The target is the ATP-dependent Clp protease adaptor ClpS from Planctomycetota.

Target sequence: MSSHSPVTPTVPKEPRFVIPKDRSRPSSKEALPPWVVMLHDDEVNEMGFVCEVLCAVTALNLPTAFTVMLKAHRHGESVVTRTHREYGELLAERLIDEGLCVSLRKL

Starting nanobody, numbered sequentially along the chain: QVQLQESGGGLVQPGGSLRLSCAASGSTLSDYPLGWYRQAPGKQRELVAAILDSGRADYADSVKGRFTISRDNAKNTVYLQMNSLKPEDTAVYYCTAVDSETFNQYWGQGTQVTVSS

Predicted starting complex, target first:
């Protein structure tokens, strides 16, 4: 069973049928900037712990979590994930609760 | 100062297997998170397997289930077992170790893996 059970955006008003020929026109208007959860460099947490928390709270695999952590150290911050506001707030809260330096930012 | 040397690359047919080795000198690997990156022509380098100093290992989605990273602290060596190889696995593979205190990253010189009939 897919984890995306609440499929609100896929309400097919049209019976699978007719794809509007002008699909190329209006798509850009509805693209809002995504929210990003940002990891910031911190000098308190061990590298392994940061990676473990990222994996446990988010869907990141260890290679990706490791890459995010290294970028945060080298550049001061790194994008953990892009998401909508409410889920981003939840992730940020959980990451902060585990002791990571995290913020939520709209792009 | 850690020096890393990869070996075990080569030409293999699709569906075949290879085992890469990375021997370290200058320091012991037991305290270092380790990983294997790969870089295919025209693509960015990607980390495909990592193993923490705690022993926890994980993989990029593209190789999970086919690749296994392991370390042998007695031999100061990290391995990448690659099974069910596909043409898209063709790349130069680099071993890396990261000092968890300084975040300095050490690299080997790479070993070529070519998956082709």

All structures and effects on binding are a prediction model's presumably reasonable guesses, and none has been measured.

Round 1 makes two mutations in the nanobody's CDR2, Ser54→Asp and Asp58→Asn. Ser54 only grazes the target's Glu52, while Asp58 hydrogen-bonds to the backbone of the target's Leu62 and rests against Leu62 and Pro63. Predicted binding is weaker, so the starting design remains the template, the sequence on which the next mutations are made. The variant has no reliable pose to inspect. A carboxylate at position 54 might repel Glu52, but the two mutations cannot be judged separately.

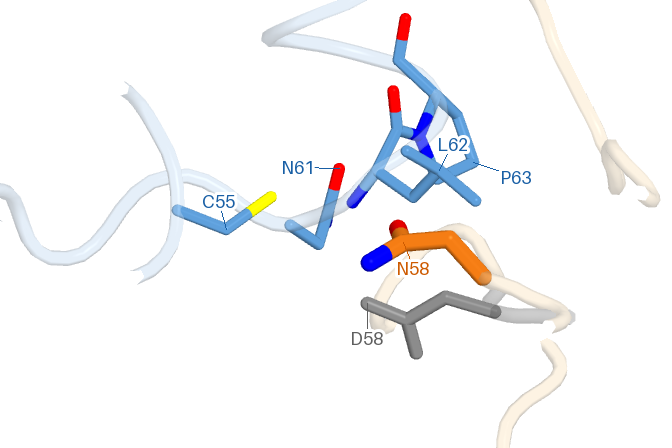
Asp58→Asn laid onto the earlier pose, with the old side chain gray, the new one orange, and target residues Cys55, Asn61, Leu62 and Pro63 blue. The close-ups each come from a single predicted structure, whose polar contacts are dashed; the description keeps to bonds found in a majority of the models.

Round 2 tries Tyr59→Asp in CDR2, where the tyrosine uses its backbone to hydrogen-bond with the target's Asn61. Computed binding goes up sharply, and this variant becomes the template. Asp59 itself only brushes Asn61 and Pro63, and its neighbor Asp58 loses its hold on Leu62. Elsewhere, the nanobody's Ala50 now meets the target's Phe66, Leu52 meets Cys51, and Ala60 meets Pro63. The benefit probably comes from the nanobody settling differently against these nonpolar groups.

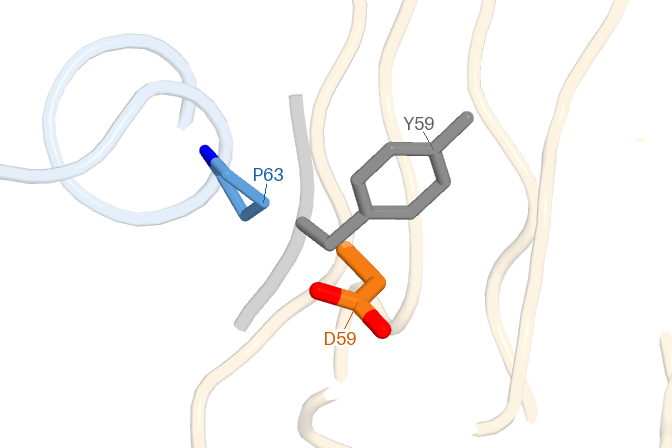
Tyr59→Asp beside the target's Pro63.

In round 3, Phe103→Gly removes a CDR3 ring that lies against the target's Met47, Met69 and His73. Predicted binding is about the same, and the template is unchanged. Glycine barely reaches Met47 and His73, and the nanobody's Pro33 also loses its packing on Met47. The ring evidently adds little overall, although the contacts do not explain why.

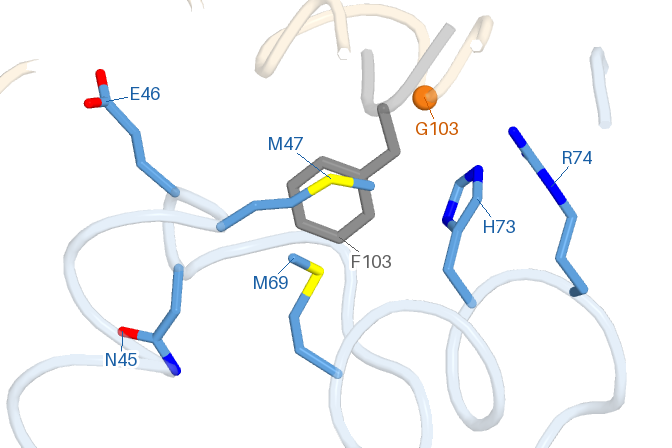
Phe103→Gly with target residues including Met47, Met69 and His73.

Round 4 enlarges the same ring, which covers the target's Met47, Met69 and His73, with Phe103→Trp. Computed binding hardly moves, so phenylalanine stays. Tryptophan keeps those partners, extends to the target's Asp42 and Val50, and hydrogen-bonds to the backbone of Asn45. The backbone of the nanobody's Thr102 also bonds to His73. With glycine and tryptophan faring alike, position 103 looks permissive, and a richer set of contacts need not mean better predicted affinity.

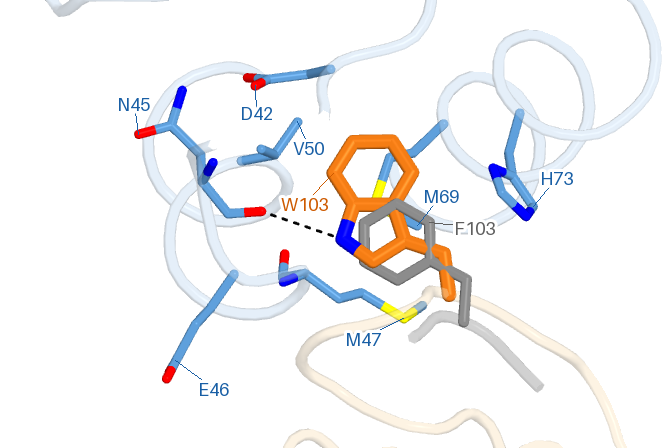
Phe103→Trp among the target's Asp42, Asn45, Met47, Val50, Met69 and His73.

Round 5 returns to CDR2 with Asp58→Gly. In the current template, this aspartate only skims the target's Asn61, Leu62 and Pro63. The mutation is expected to enhance affinity and is carried forward. Glycine sits lightly by Leu62 and Pro63 and adds no new interaction. A likely explanation is that a charged group near a nonpolar surface gives up favorable contact with water for little return, and removing it relieves that cost while making room.

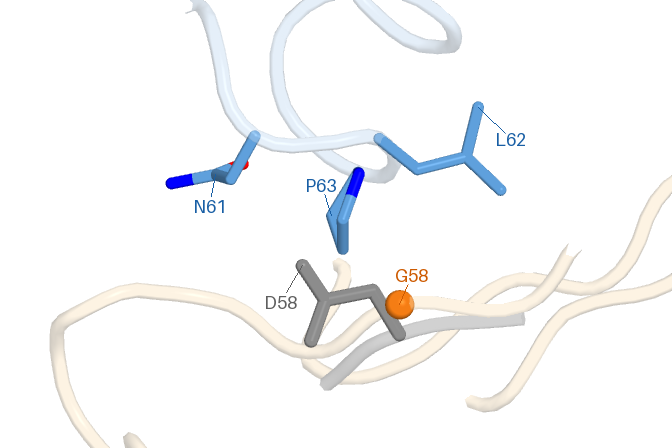
Asp58→Gly next to the target's Asn61, Leu62 and Pro63.

Round 6 pairs Leu52→Phe in CDR2 with Gln105→Ser in CDR3. The leucine nestles among the target's Gly48, Cys51, Glu52 and Leu62, and the glutamine hydrogen-bonds to its Arg74. Computed binding goes down, and both mutations are dropped. Serine keeps the bond to Arg74, while phenylalanine trades Glu52 for Met47 and Phe66. The nanobody's Ser100 and Phe103 gain some packing, but Ala50 comes away from the target's Leu62 and Pro63, and Pro33 from Met47. The larger ring may be displacing its neighbors, though the serine could also contribute.

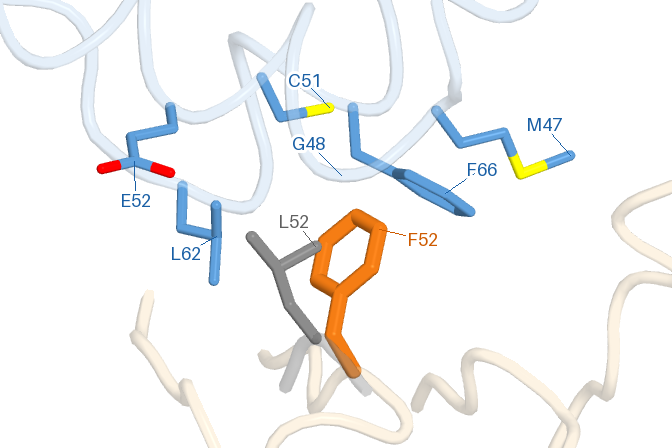
Leu52→Phe with the target's Met47, Gly48, Cys51, Glu52, Leu62 and Phe66.

Round 7 tests Leu34→Val in CDR1, at a residue with only marginal contact to the target's Phe66. There is no appreciable change in predicted binding, and leucine is retained. Valine is equally peripheral, and the nanobody's Ala50 slips off the target's Pro63 without apparent cost. Position 34 usually points into a nanobody's core, which may be why a conservative swap matters little.

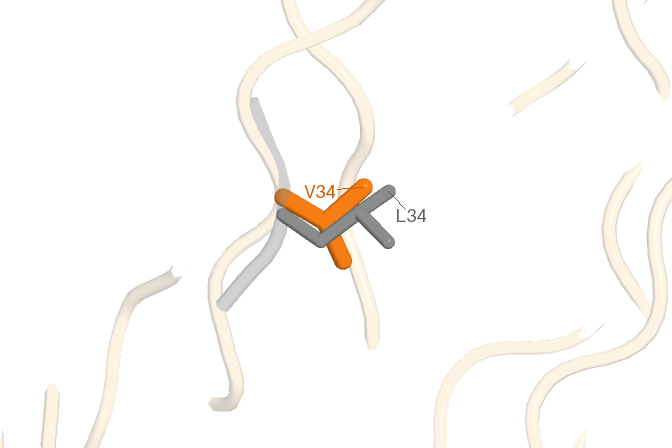
Leu34→Val, with no target residue close enough to be drawn.

Round 8 combines Arg56→Tyr in CDR2 with Phe103→Leu in CDR3. The arginine forms a salt bridge with the target's Glu52 and leans on Cys55, while the phenylalanine contacts Met47, Met69 and His73. Computed binding holds level, so the template stands. Tyrosine lies across Glu52, Cys55 and Leu62, leucine keeps the old ring's partners, and the nanobody's Ala50 again leaves Pro63. Either the tyrosine's packing makes up for the salt bridge, or that bridge is worth little to begin with.

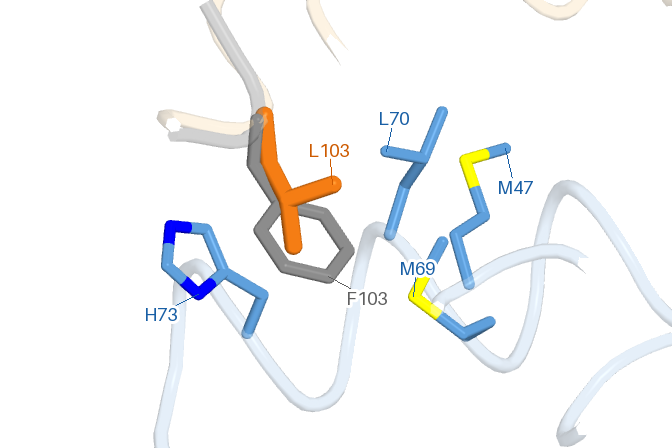
Phe103→Leu facing the target's Met47, Met69, Leu70 and His73.

In round 9 the mutation is Gly58→Met, where glycine just touches the target's Leu62 and Pro63. Predicted binding is much weaker, and glycine stays. No dependable pose emerges. Methionine might seem a good match for a nonpolar patch, but together with the gain from removing aspartate, this result suggests that space is tight here.

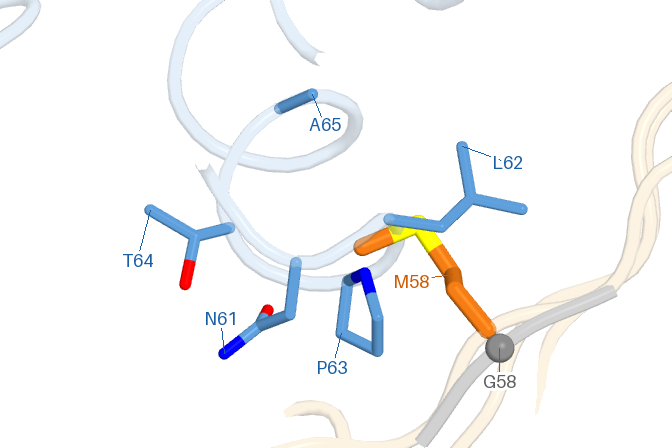
Gly58→Met laid onto the earlier pose, near the target's Asn61, Leu62, Pro63, Thr64 and Ala65.

Round 10 brings together Ala50→Tyr and Asp59→Leu, both in CDR2. The alanine's methyl group fits against the target's Leu62, Pro63 and Phe66, whereas the aspartate only brushes Asn61 and Pro63. The pair is expected to reduce affinity greatly and is discarded. The model cannot place this variant with confidence. Tyrosine may be too large for the alanine's site, but leucine could also undo the benefit of Asp59.

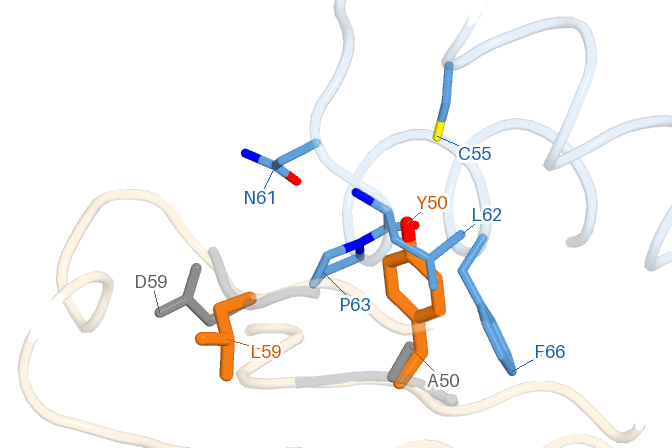
Ala50→Tyr and Asp59→Leu laid onto the earlier pose, with the target's Cys55, Asn61, Leu62, Pro63 and Phe66.

Round 11 makes Arg56→Lys alone, replacing the side chain that pairs with the target's Glu52 and rests on Cys55. Predicted binding is essentially unchanged, and arginine remains. Lysine keeps the Cys55 contact but forms no salt bridge, and the nanobody's Val98 picks up the target's Leu70. As in round 8, the bridge appears dispensable, perhaps because water competes well for these charges.

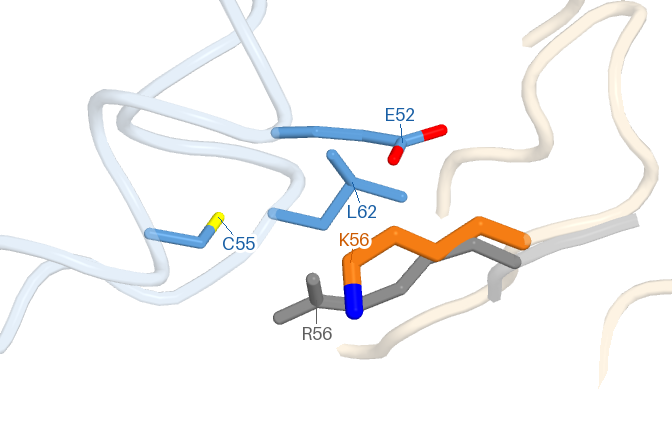
Arg56→Lys with the target's Glu52, Cys55 and Leu62.

Round 12 introduces Asp59→Glu in CDR2 and Thr102→Arg in CDR3. Both original residues make only glancing contact, the aspartate with the target's Asn61 and Pro63 and the threonine with its His73. Computed binding goes down, leaving the template as it is. Glutamate touches the same residues just as lightly, and arginine finds no stable partner. The nanobody's Leu52 gains the target's Phe66, while Ala50 loses Pro63. These small shifts do not explain the decline or show which mutation causes it.

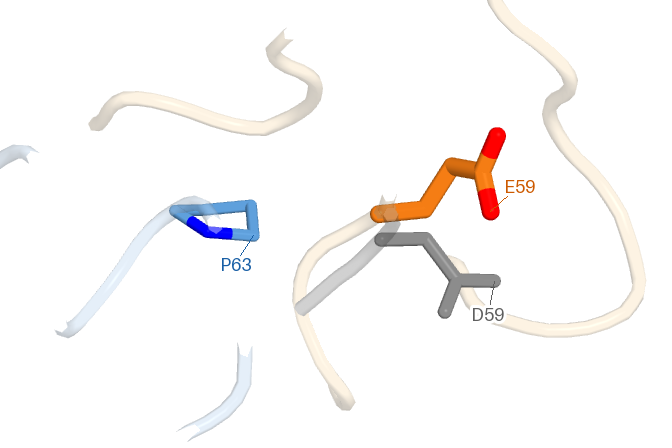
Asp59→Glu beside the target's Pro63.

Round 13 combines Pro33→Leu in CDR1 with Phe103→Gly in CDR3. The proline sits against the target's Met47 and Phe66, and the phenylalanine against Met47, Met69 and His73. Predicted binding is stronger, and both mutations enter the template. Leucine keeps the proline's partners, while glycine barely reaches Met47 and His73. The nanobody's Val98 now packs on the target's Leu70, and the Thr102 backbone hydrogen-bonds to His73. Leucine may fill the hydrophobic patch better as glycine lets CDR3 settle. Phe103→Gly alone was neutral on an earlier template, but Pro33→Leu has no separate test, so the credit belongs to the pair.

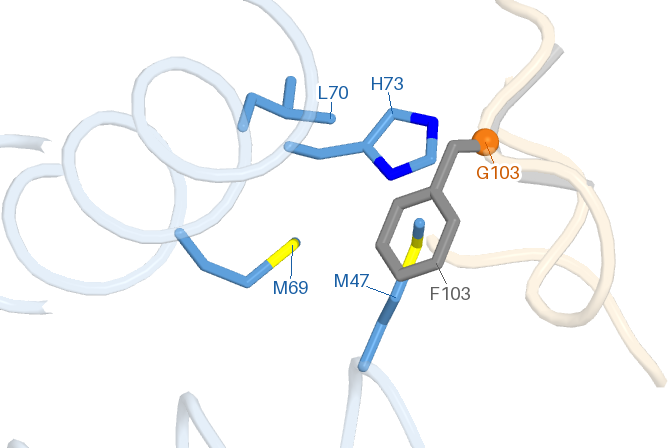
Phe103→Gly opposite the target's Met47, Met69, Leu70 and His73.

Round 14 tries Ala50→Phe, where alanine now contacts the target's Leu62 and Phe66. This is expected to reduce affinity, so alanine is kept. The ring touches both residues and adds Pro63, but the nanobody's Leu33 loses the target's Met47 and Val98 loses Leu70. The extra bulk probably acts as a wedge, gaining contact locally while lifting CDR1 and CDR3 away.

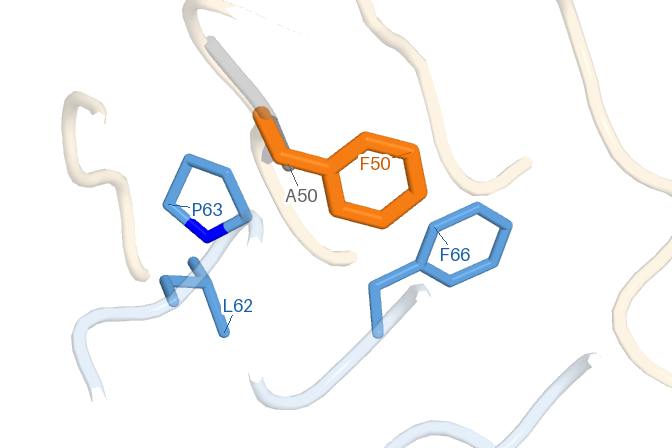
Ala50→Phe against the target's Leu62, Pro63 and Phe66.

Round 15 joins Leu34→Val with Gln105→Leu. Leu34 scarcely touches the target's Phe66, and Gln105 hydrogen-bonds to its Arg74. Computed binding stays about where it is, and neither mutation is adopted. Valine remains marginal, while Leu105 cannot form the hydrogen bond and only grazes Leu70 and Arg74. Since Leu34→Val was neutral earlier, the bond to Arg74 probably contributes little.

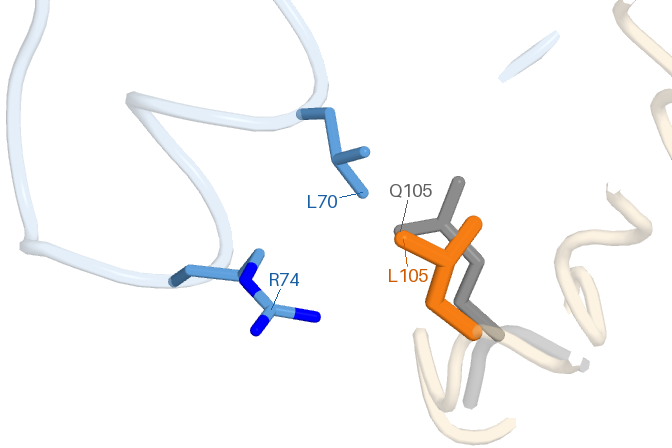
Gln105→Leu near the target's Leu70 and Arg74.

Round 16 makes Ala50→Tyr by itself, again replacing the methyl group that rests on the target's Leu62 and Phe66. Predicted binding is far weaker, and the template stands. There is no trustworthy pose. Tyrosine likely brings the same crowding as phenylalanine, plus a hydroxyl that is costly to bury among nonpolar groups. This mutation alone could therefore account for the result of round 10.

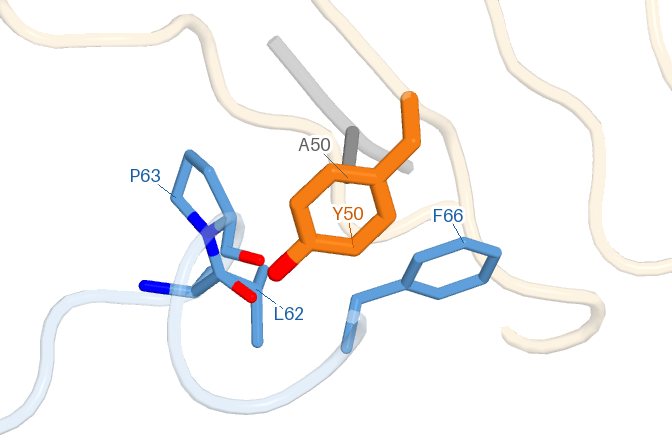
Ala50→Tyr with the target's Leu62, Pro63 and Phe66.

The best design overall is the template from round 13, carrying Pro33→Leu, Asp58→Gly, Tyr59→Asp and Phe103→Gly. Its interface is confidently modelled, and its predicted binding is much stronger than that of the starting nanobody.

Its sequence is: QVQLQESGGGLVQPGGSLRLSCAASGSTLSDYLLGWYRQAPGKQRELVAAILDSGRAGDADSVKGRFTISRDNAKNTVYLQMNSLKPEDTAVYYCTAVDSETGNQYWGQGTQVTVSS

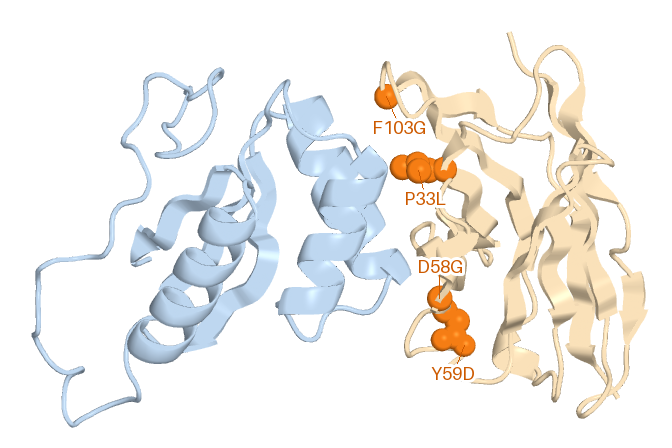
The whole final complex, with the target pale blue, the nanobody pale orange, and side chains that differ from the start as orange spheres.

Against this target, the predictions favor a close, mostly nonpolar fit over its helical residues Met47, Cys51, Leu62, Pro63, Phe66 and Leu70. The nanobody supplies it with aliphatic side chains: Leu33 on Met47 and Phe66, Leu47 on Pro63 and Phe66, Ala50 on Leu62 and Phe66, Leu52 on Cys51 and Leu62, Ala60 on Pro63, and Val98 on Phe66 and Leu70. Of the residues tried, alanine does best at nanobody position 50, glycine at 58 and aspartate at 59. Position 103 tolerates many sizes, with glycine favored in combination with Leu33.

Hydrogen bonds complete the modelled interface, from the nanobody's Ser54, Asp61, Thr102 backbone and Gln105 to the target's Glu52, Asn61, His73 and Arg74, respectively. The bond to Arg74 seems expendable, as does the Arg56 salt bridge, which the best design lacks. The nanobody's Asp53 lies near the target's like-charged Glu46, an untested possible liability. The predictions argue most clearly against aromatic rings at position 50 and a long side chain at 58, and more tentatively against a ring at 52 or a negative charge at 54.